Scientist: What surface does this nanobody cover on its target, a DUF3168 domain-containing protein from Sphingomonadaceae?

Colleague: It covers several strands and neighbouring loops, where exposed aromatic side chains lie among charged ones. The structures and outcomes we discuss are all computed predictions about that interface, not measurements.

Scientist: Here are the sequences, each numbered sequentially rather than by an antibody scheme.

Target: MEEALRDLLLIAAPIAGVVGRRIDWGVRSQGSALPAITLHQIGGNPTMLLDGPADWERDRIQIDCLGRTYKASRDLADAIAGRRGVLVGYRGDHKGHRLRTFVVGRRSDNDSDTVGPVFRASIDVMIWHTPSPME

Starting nanobody: QVQLQESGGGLVQPGGSLRLSCAASGSNSIIKYMGWYRQDPGKGRELVALIFSDGIIDYAGSVKGRFTISRDNAKNTVYLEMSSLKPEDTAVYYCNALERRPGGYYEEFWGQGTQVTVSS

Backbone model:
Amino acid sequence: MEEALRDLLLIAAPIAGVVGRRIDWGVRSQGSALPAITLHQIGGNPTMLLDGPADWERDRIQIDCLGRTYKASRDLADAIAGRRGVLVGYRGDHKGHRLRTFVVGRRSDNDSDTVGPVFRASIDVMIWHTPSPME
Amino acid sequence: QVQLQESGGGLVQPGGSLRLSCAASGSNSIIKYMGWYRQDPGKGRELVALIFSDGIIDYAGSVKGRFTISRDNAKNTVYLEMSSLKPEDTAVYYCNALERRPGGYYEEFWGQGTQVTVSS
């Protein structure tokens, strides 16, 4: 699922035109180029028990849209979760996974790094996913 | 605001059957999926069955062939028909739903739970 989600964002023109390939799971280096996106798994019910998993799995992903200005972070978050955002009700197959995405929340804050202020727009997305059927 | 009310739990002998119901009230918004989770004391919640608004259904491997989920869209109600019950099925069963809120975001709701006990 992780690579499928990252690639889905990478191929979206409104996102790629702003961040290029700066979409990464986990932490980014201090002072690295902005705008950028970081992805964090912040909740997933373990469905893997000794009895076997359900076919569909659910993960909660935090998507951090980072910019040197409030507007930069906000515009990037709008491309993902705004009215026509890439992950607003997305349903499709990608990179061998069938995905259904639901935007469940959005928040803003700010921080700093060695270069200066960092504005963050965070989006919480619930992702149901299952391996695509084999042909 | 959506409220979920479970019913139909109880005590049953091994091999027996129960039907759980979960009624959603308090909103006319689109409910994208409903489902059932269960929880043993001291453990996390486990997905039991899931039904999306477009009719796609899934089950935990441990209940396939024994449990059936269904949905009455007119009543915003989901059902779990449980048959061939085993002592391992003893748990609190929680109804769960995802509703689209005004403003375009989704919110997840949980019921209060209903106890199912399978014992001789």

The first step is L50V, in the binder's CDR2. What happens?

Colleague: The modelled interaction gets stronger. L50 lies against target W56 and W128, while valine keeps only W128. A few neighbouring contacts also disappear, so the contacts don't explain the gain. This becomes the current lead.

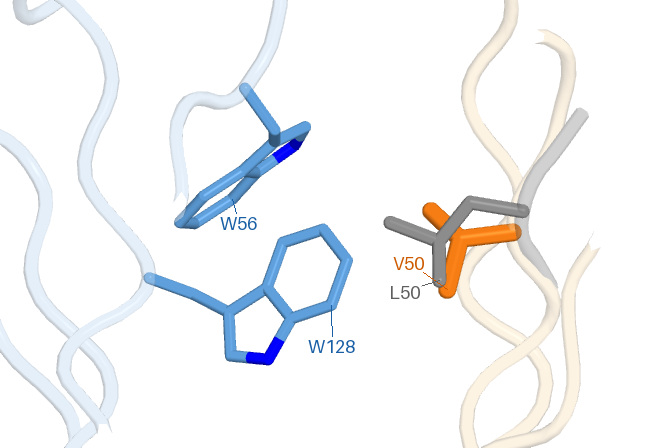
L50V beside target W56 and W128, with the old side chain gray, the new one orange and target residues blue. Here and below, any dashes link polar atoms that lie close in one sampled model; the text counts only contacts that most of the models share.

Scientist: What about F52A and D58Y in CDR2, with G104Y and Y106I in CDR3?

Colleague: They are expected to reduce affinity sharply, and no reliable pose emerges. In the lead, F52 rests on target R100, F102 and W128, and Y106 on target F102 and V103. Removing both rings may be costly, but four substitutions share the blame. We keep the lead.

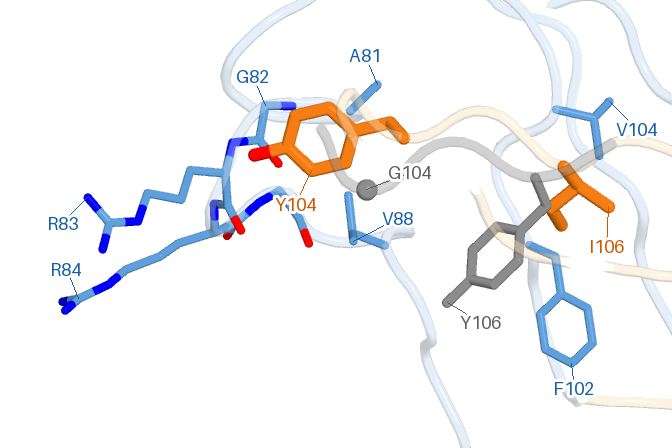
Y106I and G104Y overlaid on the earlier pose, near target V88, F102 and V104.

Scientist: And D58S, L98T, Y105N and Y106F together?

Colleague: The modelled interaction gets much weaker, with no dependable placement, so none is kept. Binder L98 normally touches target F102, and Y105 touches target V103 and R106. Smaller polar replacements might cover these poorly, though nothing isolates them.

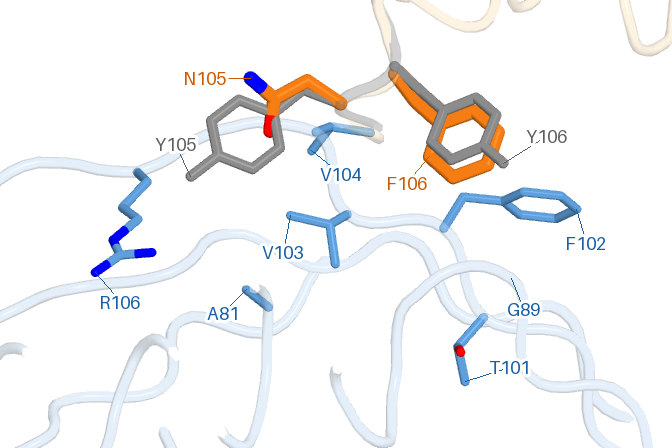
Y106F and Y105N overlaid on the earlier pose, near target F102, V103 and R106.

Scientist: How does I57T with Y106N fare?

Colleague: That pair is expected to enhance affinity, and both carry forward. Binder position 57 has no steady contact either way. N106 gives up tyrosine's packing on target F102, but retains the backbone hydrogen bond to target V103 and adds another from its side chain. That extra bond plausibly helps.

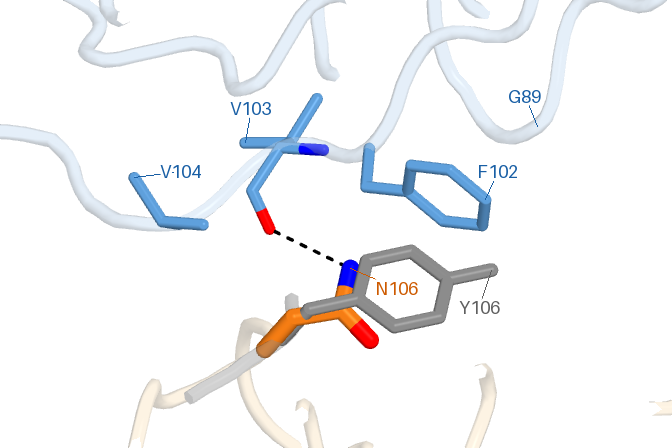
Y106N beside target F102, V103 and V104.

Scientist: What do Y33W in CDR1 and L98F in CDR3 do?

Colleague: They weaken the modelled interaction greatly, leaving the pose uncertain. Both original residues sit against target F102, and Y33 also hydrogen-bonds to target W128. Two larger side chains may crowd this patch. The lead stands.

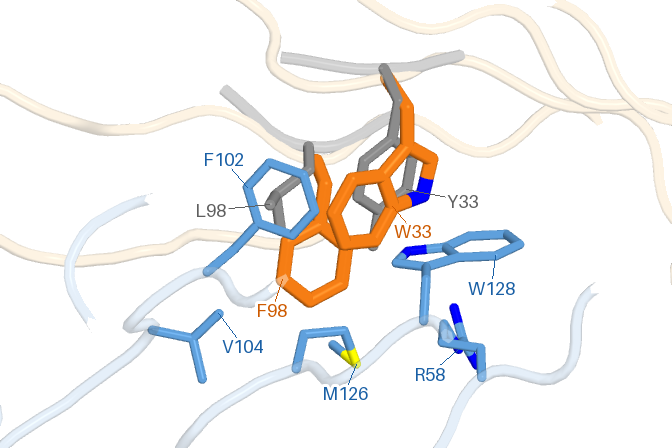
Y33W and L98F overlaid on the earlier pose, near target F102, M126 and W128.

Scientist: Suppose we make D54E and Y105F?

Colleague: Predicted affinity falls, so both are dropped. E54 still forms salt bridges with target R91 and R100, and F105 covers the same stretch as tyrosine, target V103 through R106. The contacts offer no explanation.

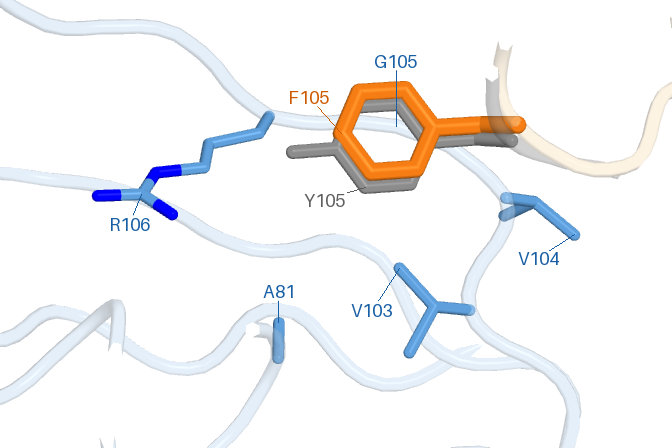
Y105F beside target V103, V104, G105 and R106.

Scientist: And Y33H with Y105I?

Colleague: A large loss of affinity is expected, and the nanobody finds no convincing pose. Histidine offers a smaller, more polar ring to target F102 and W128, while isoleucine replaces the ring along target V103 through R106. This step alone can't separate them, and the lead is unchanged.

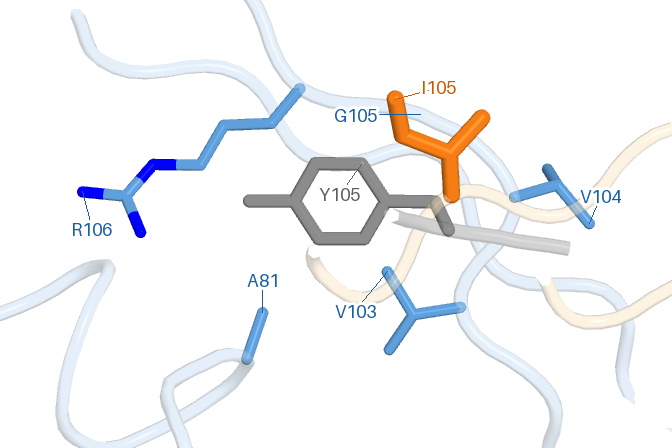
Y105I overlaid on the earlier pose, near target V103 through R106.

Scientist: What comes of Y33F with L98H?

Colleague: The modelled interaction is far weaker, without a trustworthy pose, and the pair is discarded. Phenylalanine lacks the hydroxyl for bonding to target W128, and histidine puts a polar ring where leucine meets target F102.

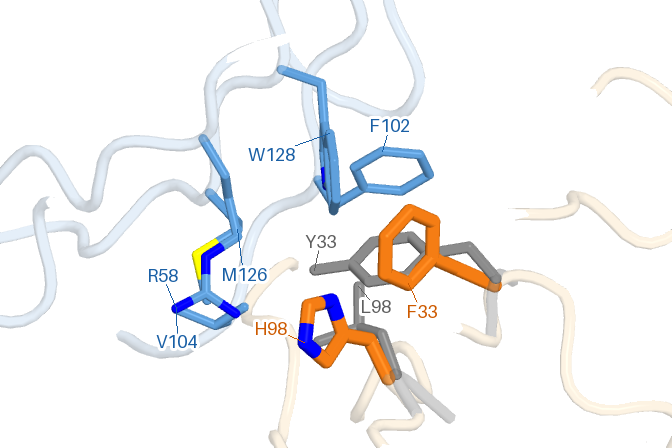
Y33F and L98H overlaid on the earlier pose, near target F102, M126 and W128.

Scientist: How about K32Q with Y105I?

Colleague: The modelled interaction strengthens, giving a new lead. Q32 touches target F102 as lysine does. I105 keeps target V103 and V104 but releases G105 and R106, and binder Y37 gains a hydrogen bond to target R58. Shedding a positive charge may suit this arginine-rich surface. Since Y105I is tolerated here, Y33H looks the likelier problem in their earlier pairing.

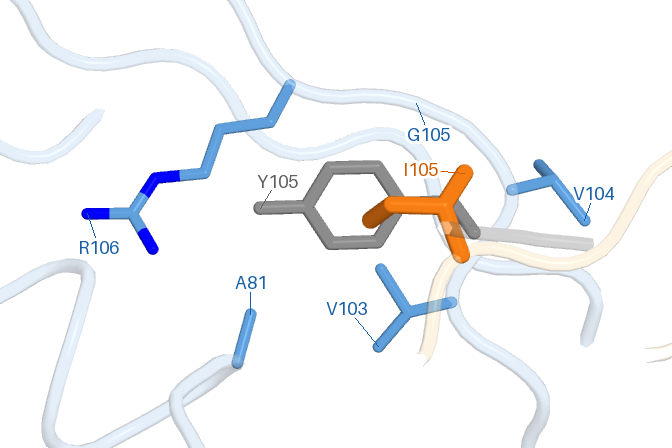
Y105I beside target V103, V104, G105 and R106.

Scientist: What happens with Y33F and I56E?

Colleague: Expected affinity rises, and both join the lead. F33 loses the hydrogen bond but packs against target F102, M126 and W128. I56 only touches target R100, whereas E56 forms salt bridges with target R91, R98 and R100 and hydrogen-bonds to target W56. That charge match is an appealing explanation, though not isolated. The result also casts suspicion on L98H in the earlier Y33F pairing.

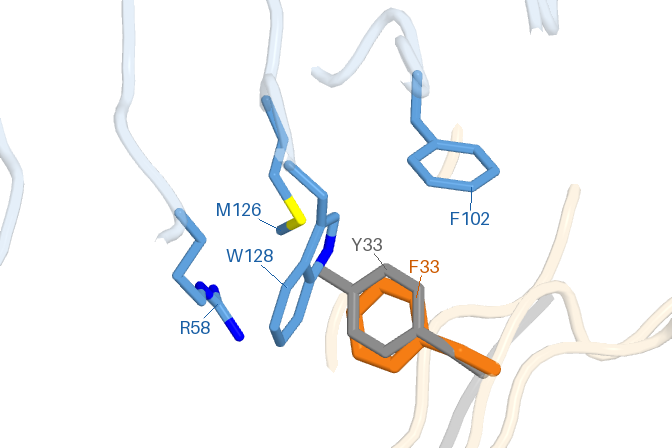
Y33F beside target F102, M126 and W128.

Scientist: And F52Y with L98M?

Colleague: The modelled interaction stays about the same, although the pose shifts. Y52 trades target R100 and W128 for R91 while keeping F102, and M98 keeps target F102 but loses M126. Gains and losses elsewhere may balance out. We stay with the current lead.

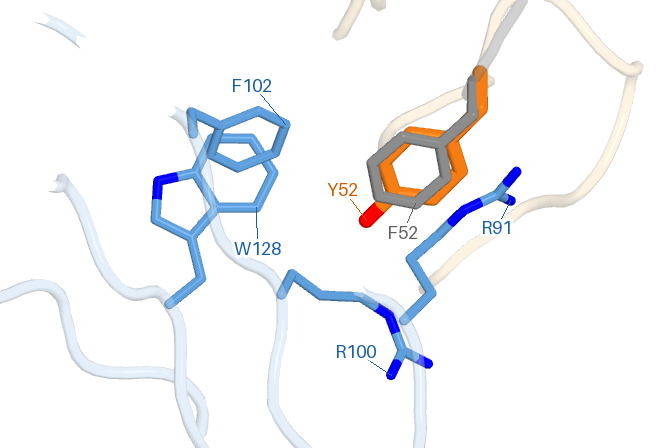
F52Y near target R91, R100, F102 and W128, with the old binder laid onto the new pose.

Scientist: What about D54Q and I105L?

Colleague: These are expected to reduce affinity, so neither stays. Neutral Q54 loses the salt bridges to target R91 and R100, and binder E56 loses its bridge to target R98. L105 moves from target V104 to V103 and G105. The lost charge pairing is the likelier cause.

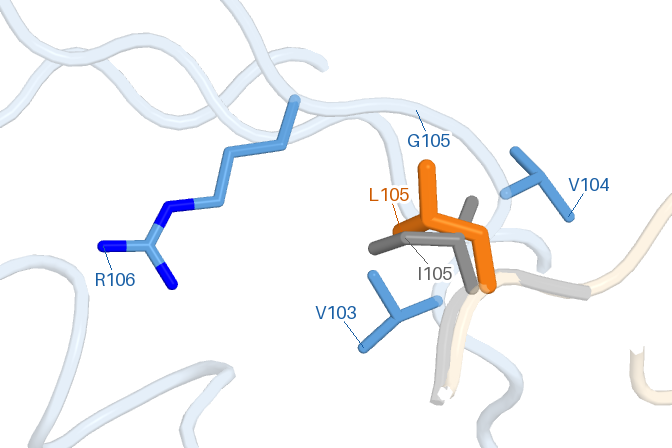
I105L beside target V103, V104, G105 and R106.

Scientist: What does F52N do alone?

Colleague: It makes the modelled interaction much weaker, and no credible pose remains. This substitution is isolated: a small amide presumably can't replace a ring lying across target R100, F102 and W128. That fits the earlier results with alanine and tyrosine. F52 stays.

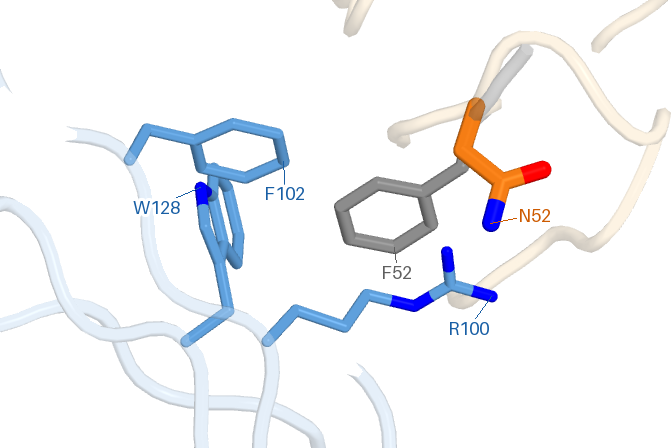
F52N overlaid on the earlier pose, near target R100, F102 and W128.

Scientist: How do D54E and E108D fare together?

Colleague: The modelled interaction weakens, and the lead holds. E54 still pairs with target R91 and R100, and D108 with target R58. With the charges preserved, side-chain length may matter. Both variants carrying D54E lose ground, although each has a second substitution.

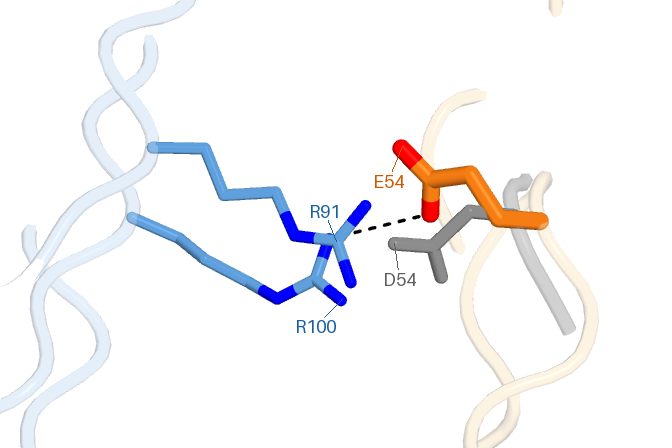
D54E beside target R91 and R100.

Scientist: And N28T, D58G, G104P and I105T?

Colleague: Together they are expected to enhance affinity, and all are adopted. Binder position 28 makes no steady contact either way. G58 gives up contacts with target W56 but removes a negative charge beside target D55, to which binder Y59 now hydrogen-bonds through its backbone. P104 settles against target A81, G82 and V88, which glycine doesn't reach, while T105 only grazes the target. Less repulsion and new packing could both contribute.

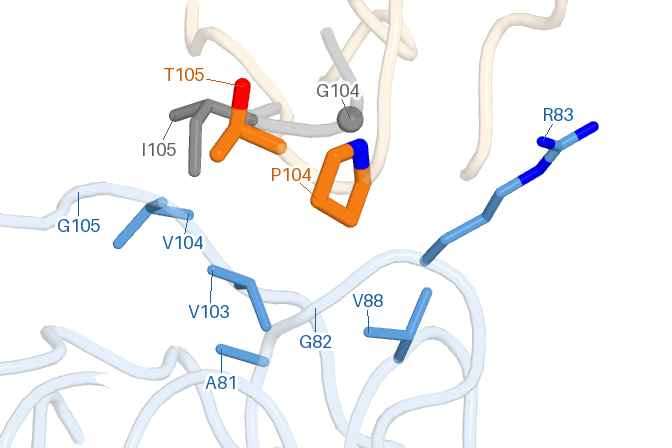
G104P and I105T near target A81, G82, V88 and V103.

Scientist: What about N106I?

Colleague: It is expected to reduce affinity greatly, so N106 remains. Isoleucine keeps the backbone hydrogen bond to target V103 and touches target F102, but cannot make the side-chain bond. That polar link apparently matters more than added nonpolar contact.

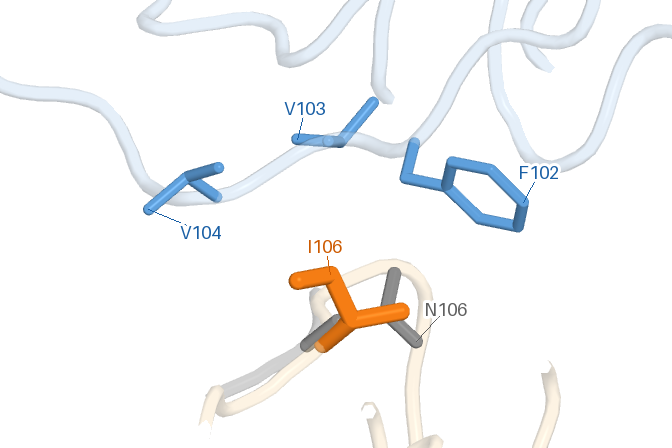
N106I beside target F102, V103 and V104.

Scientist: Which design comes out best overall?

Colleague: The lead formed by adding N28T, D58G, G104P and I105T. Its modelled interaction is far stronger than the starting one, with a confidently predicted interface.

Final nanobody: QVQLQESGGGLVQPGGSLRLSCAASGSTSIIQFMGWYRQDPGKGRELVAVIFSDGETGYAGSVKGRFTISRDNAKNTVYLEMSSLKPEDTAVYYCNALERRPGPTNEEFWGQGTQVTVSS

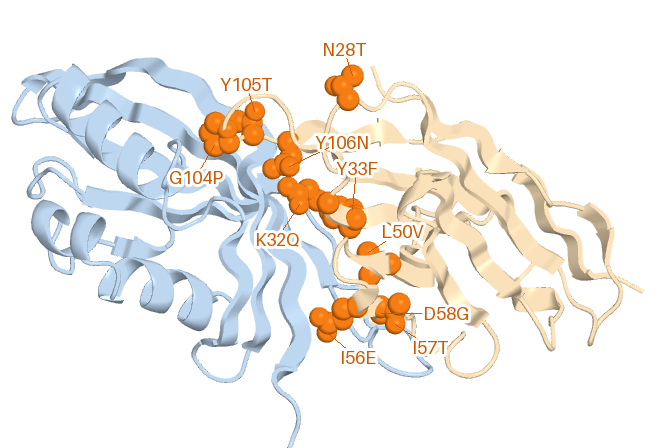
The final complex, with the target pale blue, the binder pale orange and side chains that differ from the start as orange spheres.

Scientist: So what does this target want from a binder?

Colleague: The predictions favor a nonpolar core over target F102, M126 and W128, made from binder F33, F52, L47, V50 and L98. Around it, they favor acids facing the target's arginines: binder D54 and E56 toward target R91, R98 and R100, and binder E108 toward target R58. In CDR3, they favor asparagine at 106, bonding to the backbone of target V103. The best design also has proline at 104 for packing and glycine at 58 beside target D55, though neither is tested alone.

The clearest things to avoid are losing the ring at binder position 52 and putting isoleucine at 106. Less certainly, the predictions disfavor tryptophan or histidine at 33, polar or aromatic residues at 98, and lengthening or neutralizing D54.